# Swapping side chains on a nanobody against allophanate hydrolase

The surface this nanobody covers on allophanate hydrolase is built from strands, helices and loops, and it mixes hydrophobic side chains with charged ones. The structures and binding outcomes that follow are computational estimates, and none has been measured.

The target, possibly a single domain of the enzyme: MAHMFLNGQAMEGGPFHHHLQGAPLVQKTRTAPGYRFFSIRETCPGLLPDTSVDTVIEGEVYDVPMEVLRDELLPTEPAELEFGIIKLDDGSACFSMILRRGELERDLHKEITEFGGWRTYLKALGREA

The starting nanobody: QVQLVESGGGLVQAGGSLRLSCAASGITFSRVAMGWYRQAPGKERELVAGINSDGSYTYYADSVKGRFTISRDNAKNTVYLQMNSLKPEDTAVYYCAAFPSMGMPEDYWGQGTQVTVSS

Predicted starting complex, target first:
């Protein structure tokens, strides 16, 4: 089992939520300060640790079996993301997919940090999460 | 196939230092995030430190923050844990781990190296 922080398409109500195979929601929360947020080709978000900022990003923590992570979640993740570890606002560690830093140099991703979360971003675009 | 081999453990006095190494083979090391876990007798395994694939982001448990430093050398397929100002409560078996990725969907663990800190 792994606590996974989800911040995009697999969150509750999202189009990939079913890939969790019913894994229980642990909490709705946010990152610790120090995370930026990007739209990857307008298809999914990417979380980027950055100690130069104090912004937080909203998301959901699920208790995911490793076989669900392996067989359902990881295959849906884009190549721009890697499996990593983040800090939540309560100081605890949590797994999450994070944007590979080299992707910033490709200038293909819109920074959406100011929205503080994927749902808020989609609502600003006139879409639902 | 995938092998993670820890070294550098041992007996040390409180306040001392140790440097753990973990040599990896059978993986595309430069694309995989790495971590160090520890397990004291009768306790659950806890994540101590983590590092992303290119080393630009690190994580530390609060209990070791400021005392331990994780680093990696992708040219040598090796991840390190520098442990300074060691305390008796740091006594544990330390495990190197490779986190799941697209080409390696399961996590992998080393055999562990014992660290014993005497008072």
């Amino acid at each position: 089992m792994a606590h996974m922080f989800l911040n995009g398409q697999a969150m509750e109500g999202g189009p990939f939520h079913h890939h969790l195979q019913g894994a229980p929601l642990v909490q709705k929360t946010r990152t610790a300060p120090g995370y930026r947020f990007f739209s990857i080709r307008e298809t999914c978000p990417g979380l980027l640790p950055d100690t130069s900022v104090d912004t937080v990003i909203e998301g959901e923590v699920y208790d995911v079996p490793m076989e669900v992570l392996r067989d359902e979640l990881l295959p849906t993740e884009p190549a721009e993301l890697e499996f990593g570890i983040i800090k939540l606002d309560d100081g605890s560690a949590c797994f999450s997919m994070i944007l590979r830093r080299g992707e910033l140099e490709r200038d293909l991703h819109k920074e959406i940090t100011e929205f503080g979360g994927w749902r808020t971003y989609l609502k600003a675009l006139g879409r639902e999460a | 196939q995938v092998q993670l081999v820890e070294s550098g453990g041992g007996l040390v006095q409180a306040g001392g230092s140790l440097r753990l190494s973990c040599a990896a083979s059978g993986i595309t090391f430069s694309r995989v995030a790495m971590g160090w876990y520890r397990q004291a007798p009768g306790k659950e395994r806890e994540l101590v430190a983590g590092i992303n694939s290119d080393g630009s982001y690190t994580y530390y448990a609060d209990s070791v923050k400021g005392r331990f430093t994780i680093s990696r050398d992708n040219a040598k397929n090796t991840v390190y844990l520098q442990m300074n100002s060691l305390k008796p409560e740091d006594t544990a078996v330390y495990y190197c781990a490779a986190f799941p990725s697209m080409g390696m969907p399961e996590d992998y663990w080393g055999q562990g190296t014992q660290v014993t800190v005497s008072s």

The target's strands supply E82, F83, I85 and F95, its helices M66, R70 and R101, and its loops E77 and R100. Numbering runs sequentially along each chain, without an antibody scheme. Every swap is made in the binder, and each trial is compared with the parent sequence, meaning the best design up to that point.

## Trial 1: N52S

What happens when a CDR2 asparagine shortens to serine? The variant is a poorer predicted binder. The binder's N52 hydrogen-bonds to the target's E82, whereas the serine version has no reliable pose. Serine can also donate a hydrogen bond, but it may lack the reach needed here.

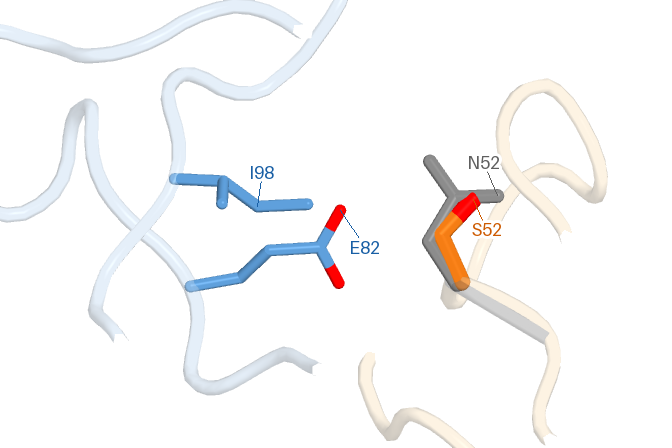
N52S laid onto the parent's pose near target E82 and I98, with the old side chain gray, the new one orange and target residues blue. Throughout, dashed lines are the polar contacts of just the one model drawn; the text counts only contacts that most of the models share.

## Trial 2: M34N

Can asparagine stand in for methionine in CDR1? M34N is predicted to be harmful. The binder's M34 makes no lasting contact with the target, so contacts do not explain why the variant cannot be placed confidently. This position usually faces a nanobody's core, where a polar amide might unsettle the loop.

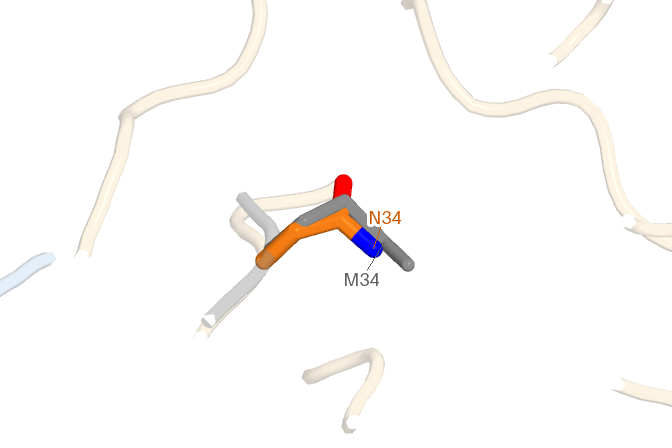
M34N laid onto the parent's pose, with no target residue close enough to draw.

## Trial 3: S53R

How does arginine fare in place of a CDR2 serine? It brings a predicted loss. The binder's S53 hydrogen-bonds to the target's E82 through both backbone and side chain, and with arginine the pose becomes uncertain. Although arginine could pair with glutamate, its bulk probably spoils this close fit.

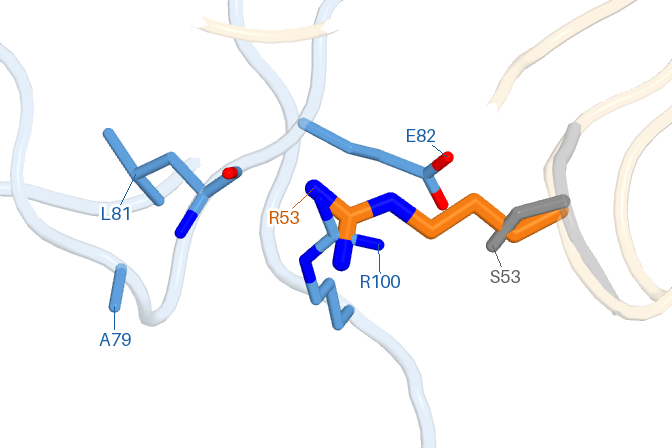
S53R laid onto the parent's pose near target A79, L81, E82 and R100.

## Trial 4: Y59M/M102R

What follows from methionine in CDR2 together with arginine in CDR3? The pair makes a better predicted binder and becomes the parent sequence.

The binder's Y59 lies against the target's I85 and A93, and the slimmer M59 keeps only I85. Its M102 merely grazes the target's L74, P75 and E77, while R102 rests on P75 and hydrogen-bonds to its backbone. Elsewhere, binder Y60 gains a backbone hydrogen bond to target K87, and binder P100 meets target L69. Arginine is well suited to reaching a loop's exposed carbonyls, but neither swap is tried alone, so neither can take the credit.

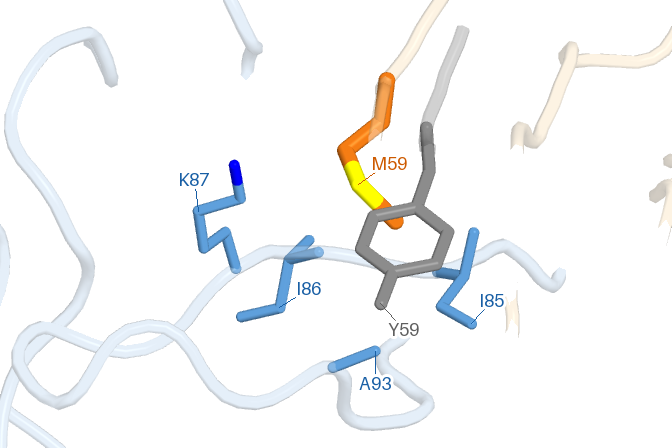
Y59M beside target I85, I86, K87 and A93.

## Trial 5: R31K

Is lysine interchangeable with arginine in CDR1? R31K is a large predicted loss. The binder's R31 only brushes the target's R100, yet the lysine variant has no dependable pose. The charge is unchanged, and so faint a contact does not account for the result.

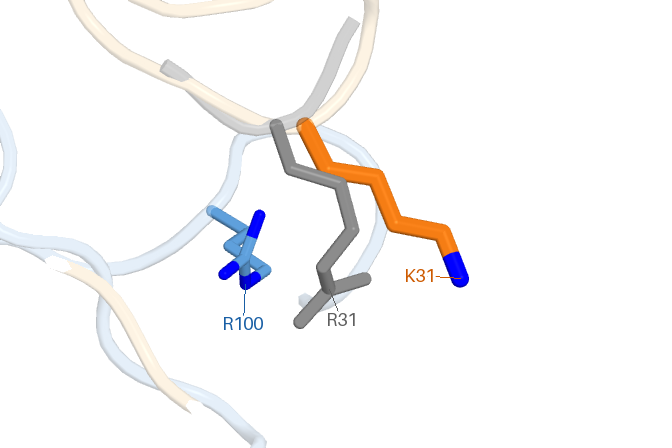
R31K beside target R100.

## Trial 6: S53T

What does one extra methyl group do in CDR2? The threonine variant is a far poorer predicted binder. The binder's S53 has backbone and side-chain hydrogen bonds to the target's E82, and no convincing pose emerges with T53. Threonine keeps the hydroxyl, so its branched shape is the likely problem, consistent with the tight fit suggested by S53R.

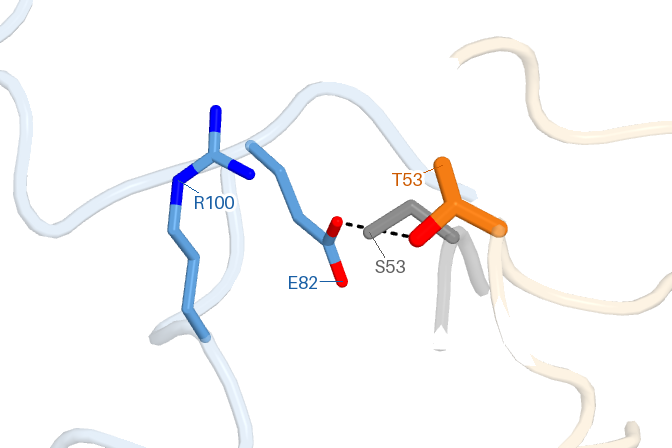
S53T beside target E82 and R100.

## Trial 7: F99L

How does the design respond when a CDR3 phenylalanine becomes leucine? The swap is predicted to be helpful and joins the parent sequence. The binder's L99 nestles against the target's F83, I85 and F95, just as F99 does. The unchanged partners do not explain the gain, though a smaller aliphatic side chain may settle among them more easily than a rigid ring.

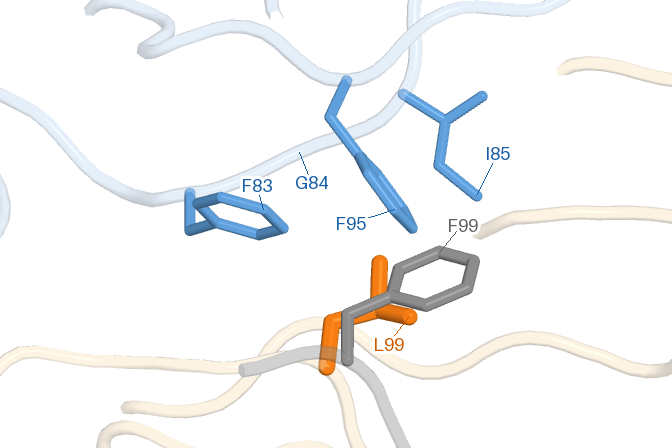
F99L beside target F83, G84, I85 and F95.

## Trial 8: R31D

What comes of reversing a charge in CDR1? R31D is predicted to be harmless, with no clear gain, and the parent sequence stays. The binder's R31 sits near the like-charged target R100, while D31 forms no lasting contact. Removing that apparent repulsion achieves little. Since aspartate is tolerated and lysine is not, charge is a poor guide here.

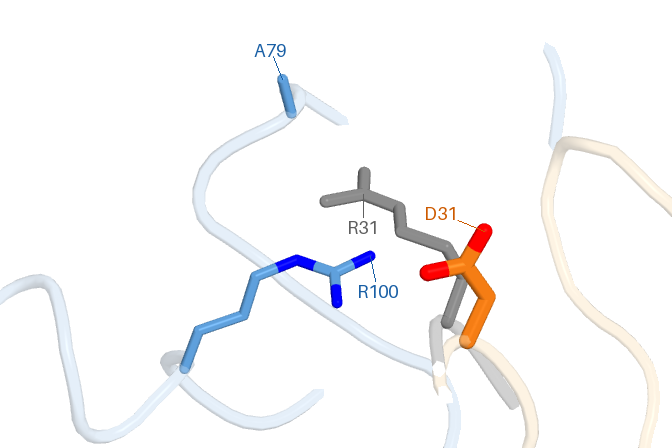
R31D beside target A79 and R100.

## Trial 9: P100N

Can asparagine take over from proline in CDR3? P100N is predicted to be very harmful. The binder's P100 presses against the target's L69 and F83, and the variant cannot be positioned with confidence. Proline offers a nonpolar ring and restrains the loop's backbone, and losing either property could be responsible.

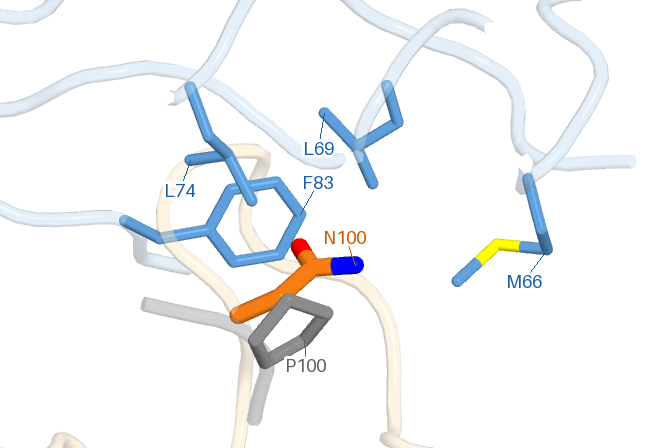
P100N laid onto the parent's pose near target M66, L69, L74 and F83.

## Trial 10: S53T

How does threonine fare now that the parent sequence carries L99? It is again a large predicted loss. The binder's S53 now hydrogen-bonds to the target's R100 as well as E82, while T53 still gives no trustworthy pose. The repeat supports the inference that branching fits badly here.

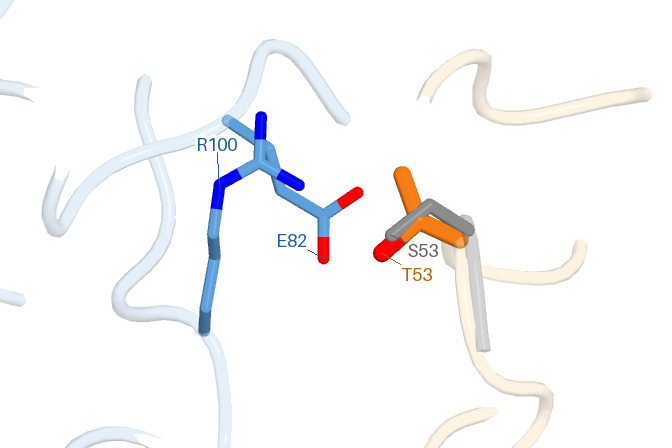
S53T laid onto the parent's pose near target E82 and R100.

## Trial 11: L99V

What if the CDR3 leucine shrinks to valine? Predicted binding is about unchanged, so leucine stays. The binder's V99 retains the target's F83, I85 and F95. Binder P100 also reaches target F95, and binder D107 touches target M66, without a net benefit. This hydrophobic patch seems to accept either aliphatic side chain.

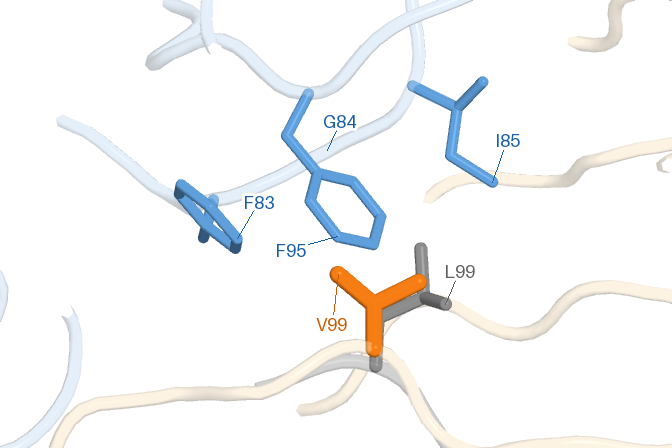
L99V beside target F83, G84, I85 and F95.

## Trial 12: N52I/D54F

What happens when two polar CDR2 residues turn hydrophobic? The result is a much poorer predicted binder. The binder's N52 hydrogen-bonds to the target's E82, D54 has no persistent partner, and the double variant's pose is unresolved. Isoleucine cannot supply that side-chain bond, which fits the loss with N52S, but the phenylalanine may contribute too.

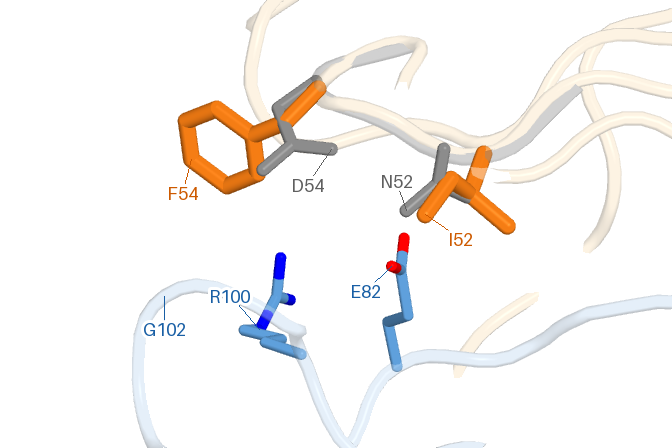
N52I/D54F laid onto the parent's pose near target E82, R100 and G102.

## Trial 13: Y57G

What is the effect of replacing a CDR2 tyrosine with glycine? Y57G gives a large predicted gain and enters the parent sequence. The binder's Y57 leans on the target's P49, whereas G57 only skims target I85, and the whole pose shifts.

The binder's N52 now lies against target G84 and hydrogen-bonds to the backbone of I85, and its framework residue L47 moves from target I85 to F95. Backbone hydrogen bonds from binder S53 to target E82 and from binder Y60 to target K87 disappear. The tyrosine may have been holding CDR2 away from a better seat on the strand, so a residue that makes contact can still be an obstacle.

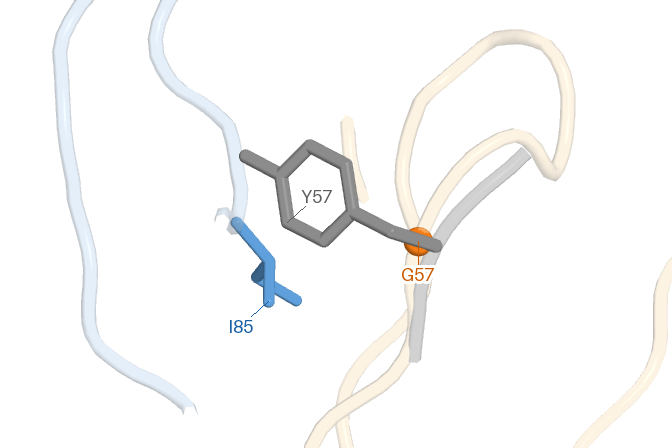
Y57G beside target I85, with the old binder laid onto the new pose.

## Trial 14: S53Y/D107E

How does tyrosine in CDR2 combine with a longer acid in CDR3? Together they are predicted to be harmful. The binder's S53 hydrogen-bonds to the target's E82, while Y53 instead lies against E82 and I98 and bonds to the backbone of R101. The binder's D107 has a salt bridge with target R70, which E107 trades for contact with M66.

Binder R102 adds contacts with target E77 and P78, including a hydrogen bond to the P78 backbone. However, binder L47 loses target F95 and binder P100 loses target F83. The new contacts apparently fail to repay those given up, though the two swaps' effects cannot be separated.

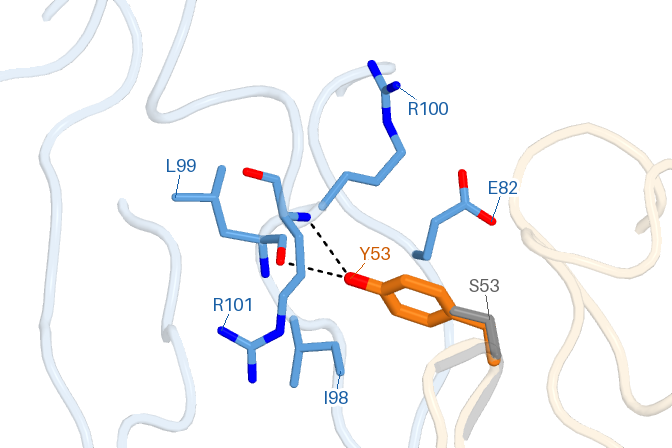
S53Y beside target E82, I98, L99, R100 and R101.

## Trial 15: G57K

What does lysine do in place of the new glycine? It produces a large predicted loss. The binder's G57 makes only glancing contact with the target's I85, and K57 leaves the pose in doubt. With both tyrosine and lysine faring worse than glycine, this position probably needs free space or glycine's backbone flexibility.

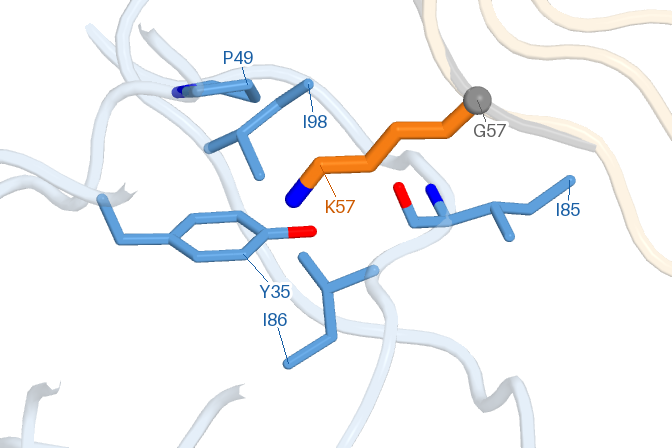
G57K laid onto the parent's pose near target Y35, P49, I85, I86 and I98.

## Trial 16: R31Q/S56Q

What do glutamines in CDR1 and CDR2 bring? This variant is a poorer predicted binder. The binder's R31 is near the target's positive R100, and neutral Q31 just grazes E82 and R100. The binder's S56 lightly touches target P49 and R101, while Q56 has no stable partner. These marginal contacts neither explain the loss nor show which swap causes it.

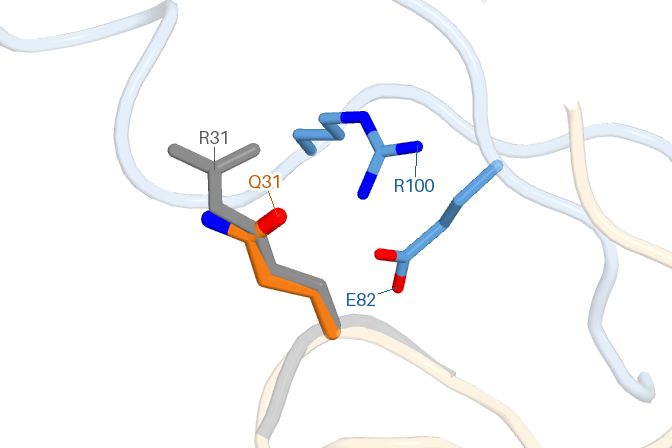
R31Q beside target E82 and R100.

## What this target wants from a binder

The best design overall carries Y57G/Y59M/F99L/M102R. It is a far better predicted binder than the start, and its interface is modelled with confidence.

Its sequence: QVQLVESGGGLVQAGGSLRLSCAASGITFSRVAMGWYRQAPGKERELVAGINSDGSGTMYADSVKGRFTISRDNAKNTVYLQMNSLKPEDTAVYYCAALPSRGMPEDYWGQGTQVTVSS

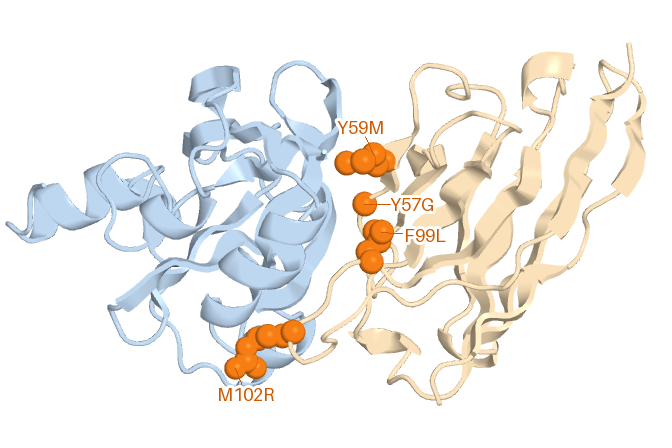
The whole final complex, with the target pale blue, the binder pale orange and side chains that differ from the start as orange spheres.

The predictions favor nonpolar side chains over the target's strands. Binder L47 meets target F95, M59 covers I85, A93, C94 and F95, L99 meets F83, and P100 touches M66 and F83. At binder position 99, leucine is preferred to phenylalanine, and valine does about as well as leucine.

In the binder's CDR2, they favor glycine at 57, asparagine at 52 to bond with the target's I85 backbone, and serine at 53 to bond with target E82. Charged residues complete the modelled interface: binder D54 pairs with target R101, binder D107 with target R70, and binder R102 bonds to the backbone of target E77. Their individual contributions are not isolated, and M59 and R102 are supported only as a pair.

The predictions argue against bulky side chains at binder position 57, larger or branched ones at 53, serine at 52, and asparagine at 34 or 100. At 31 they accept arginine or aspartate but disfavor lysine, so even a conservative swap with little target contact needs checking.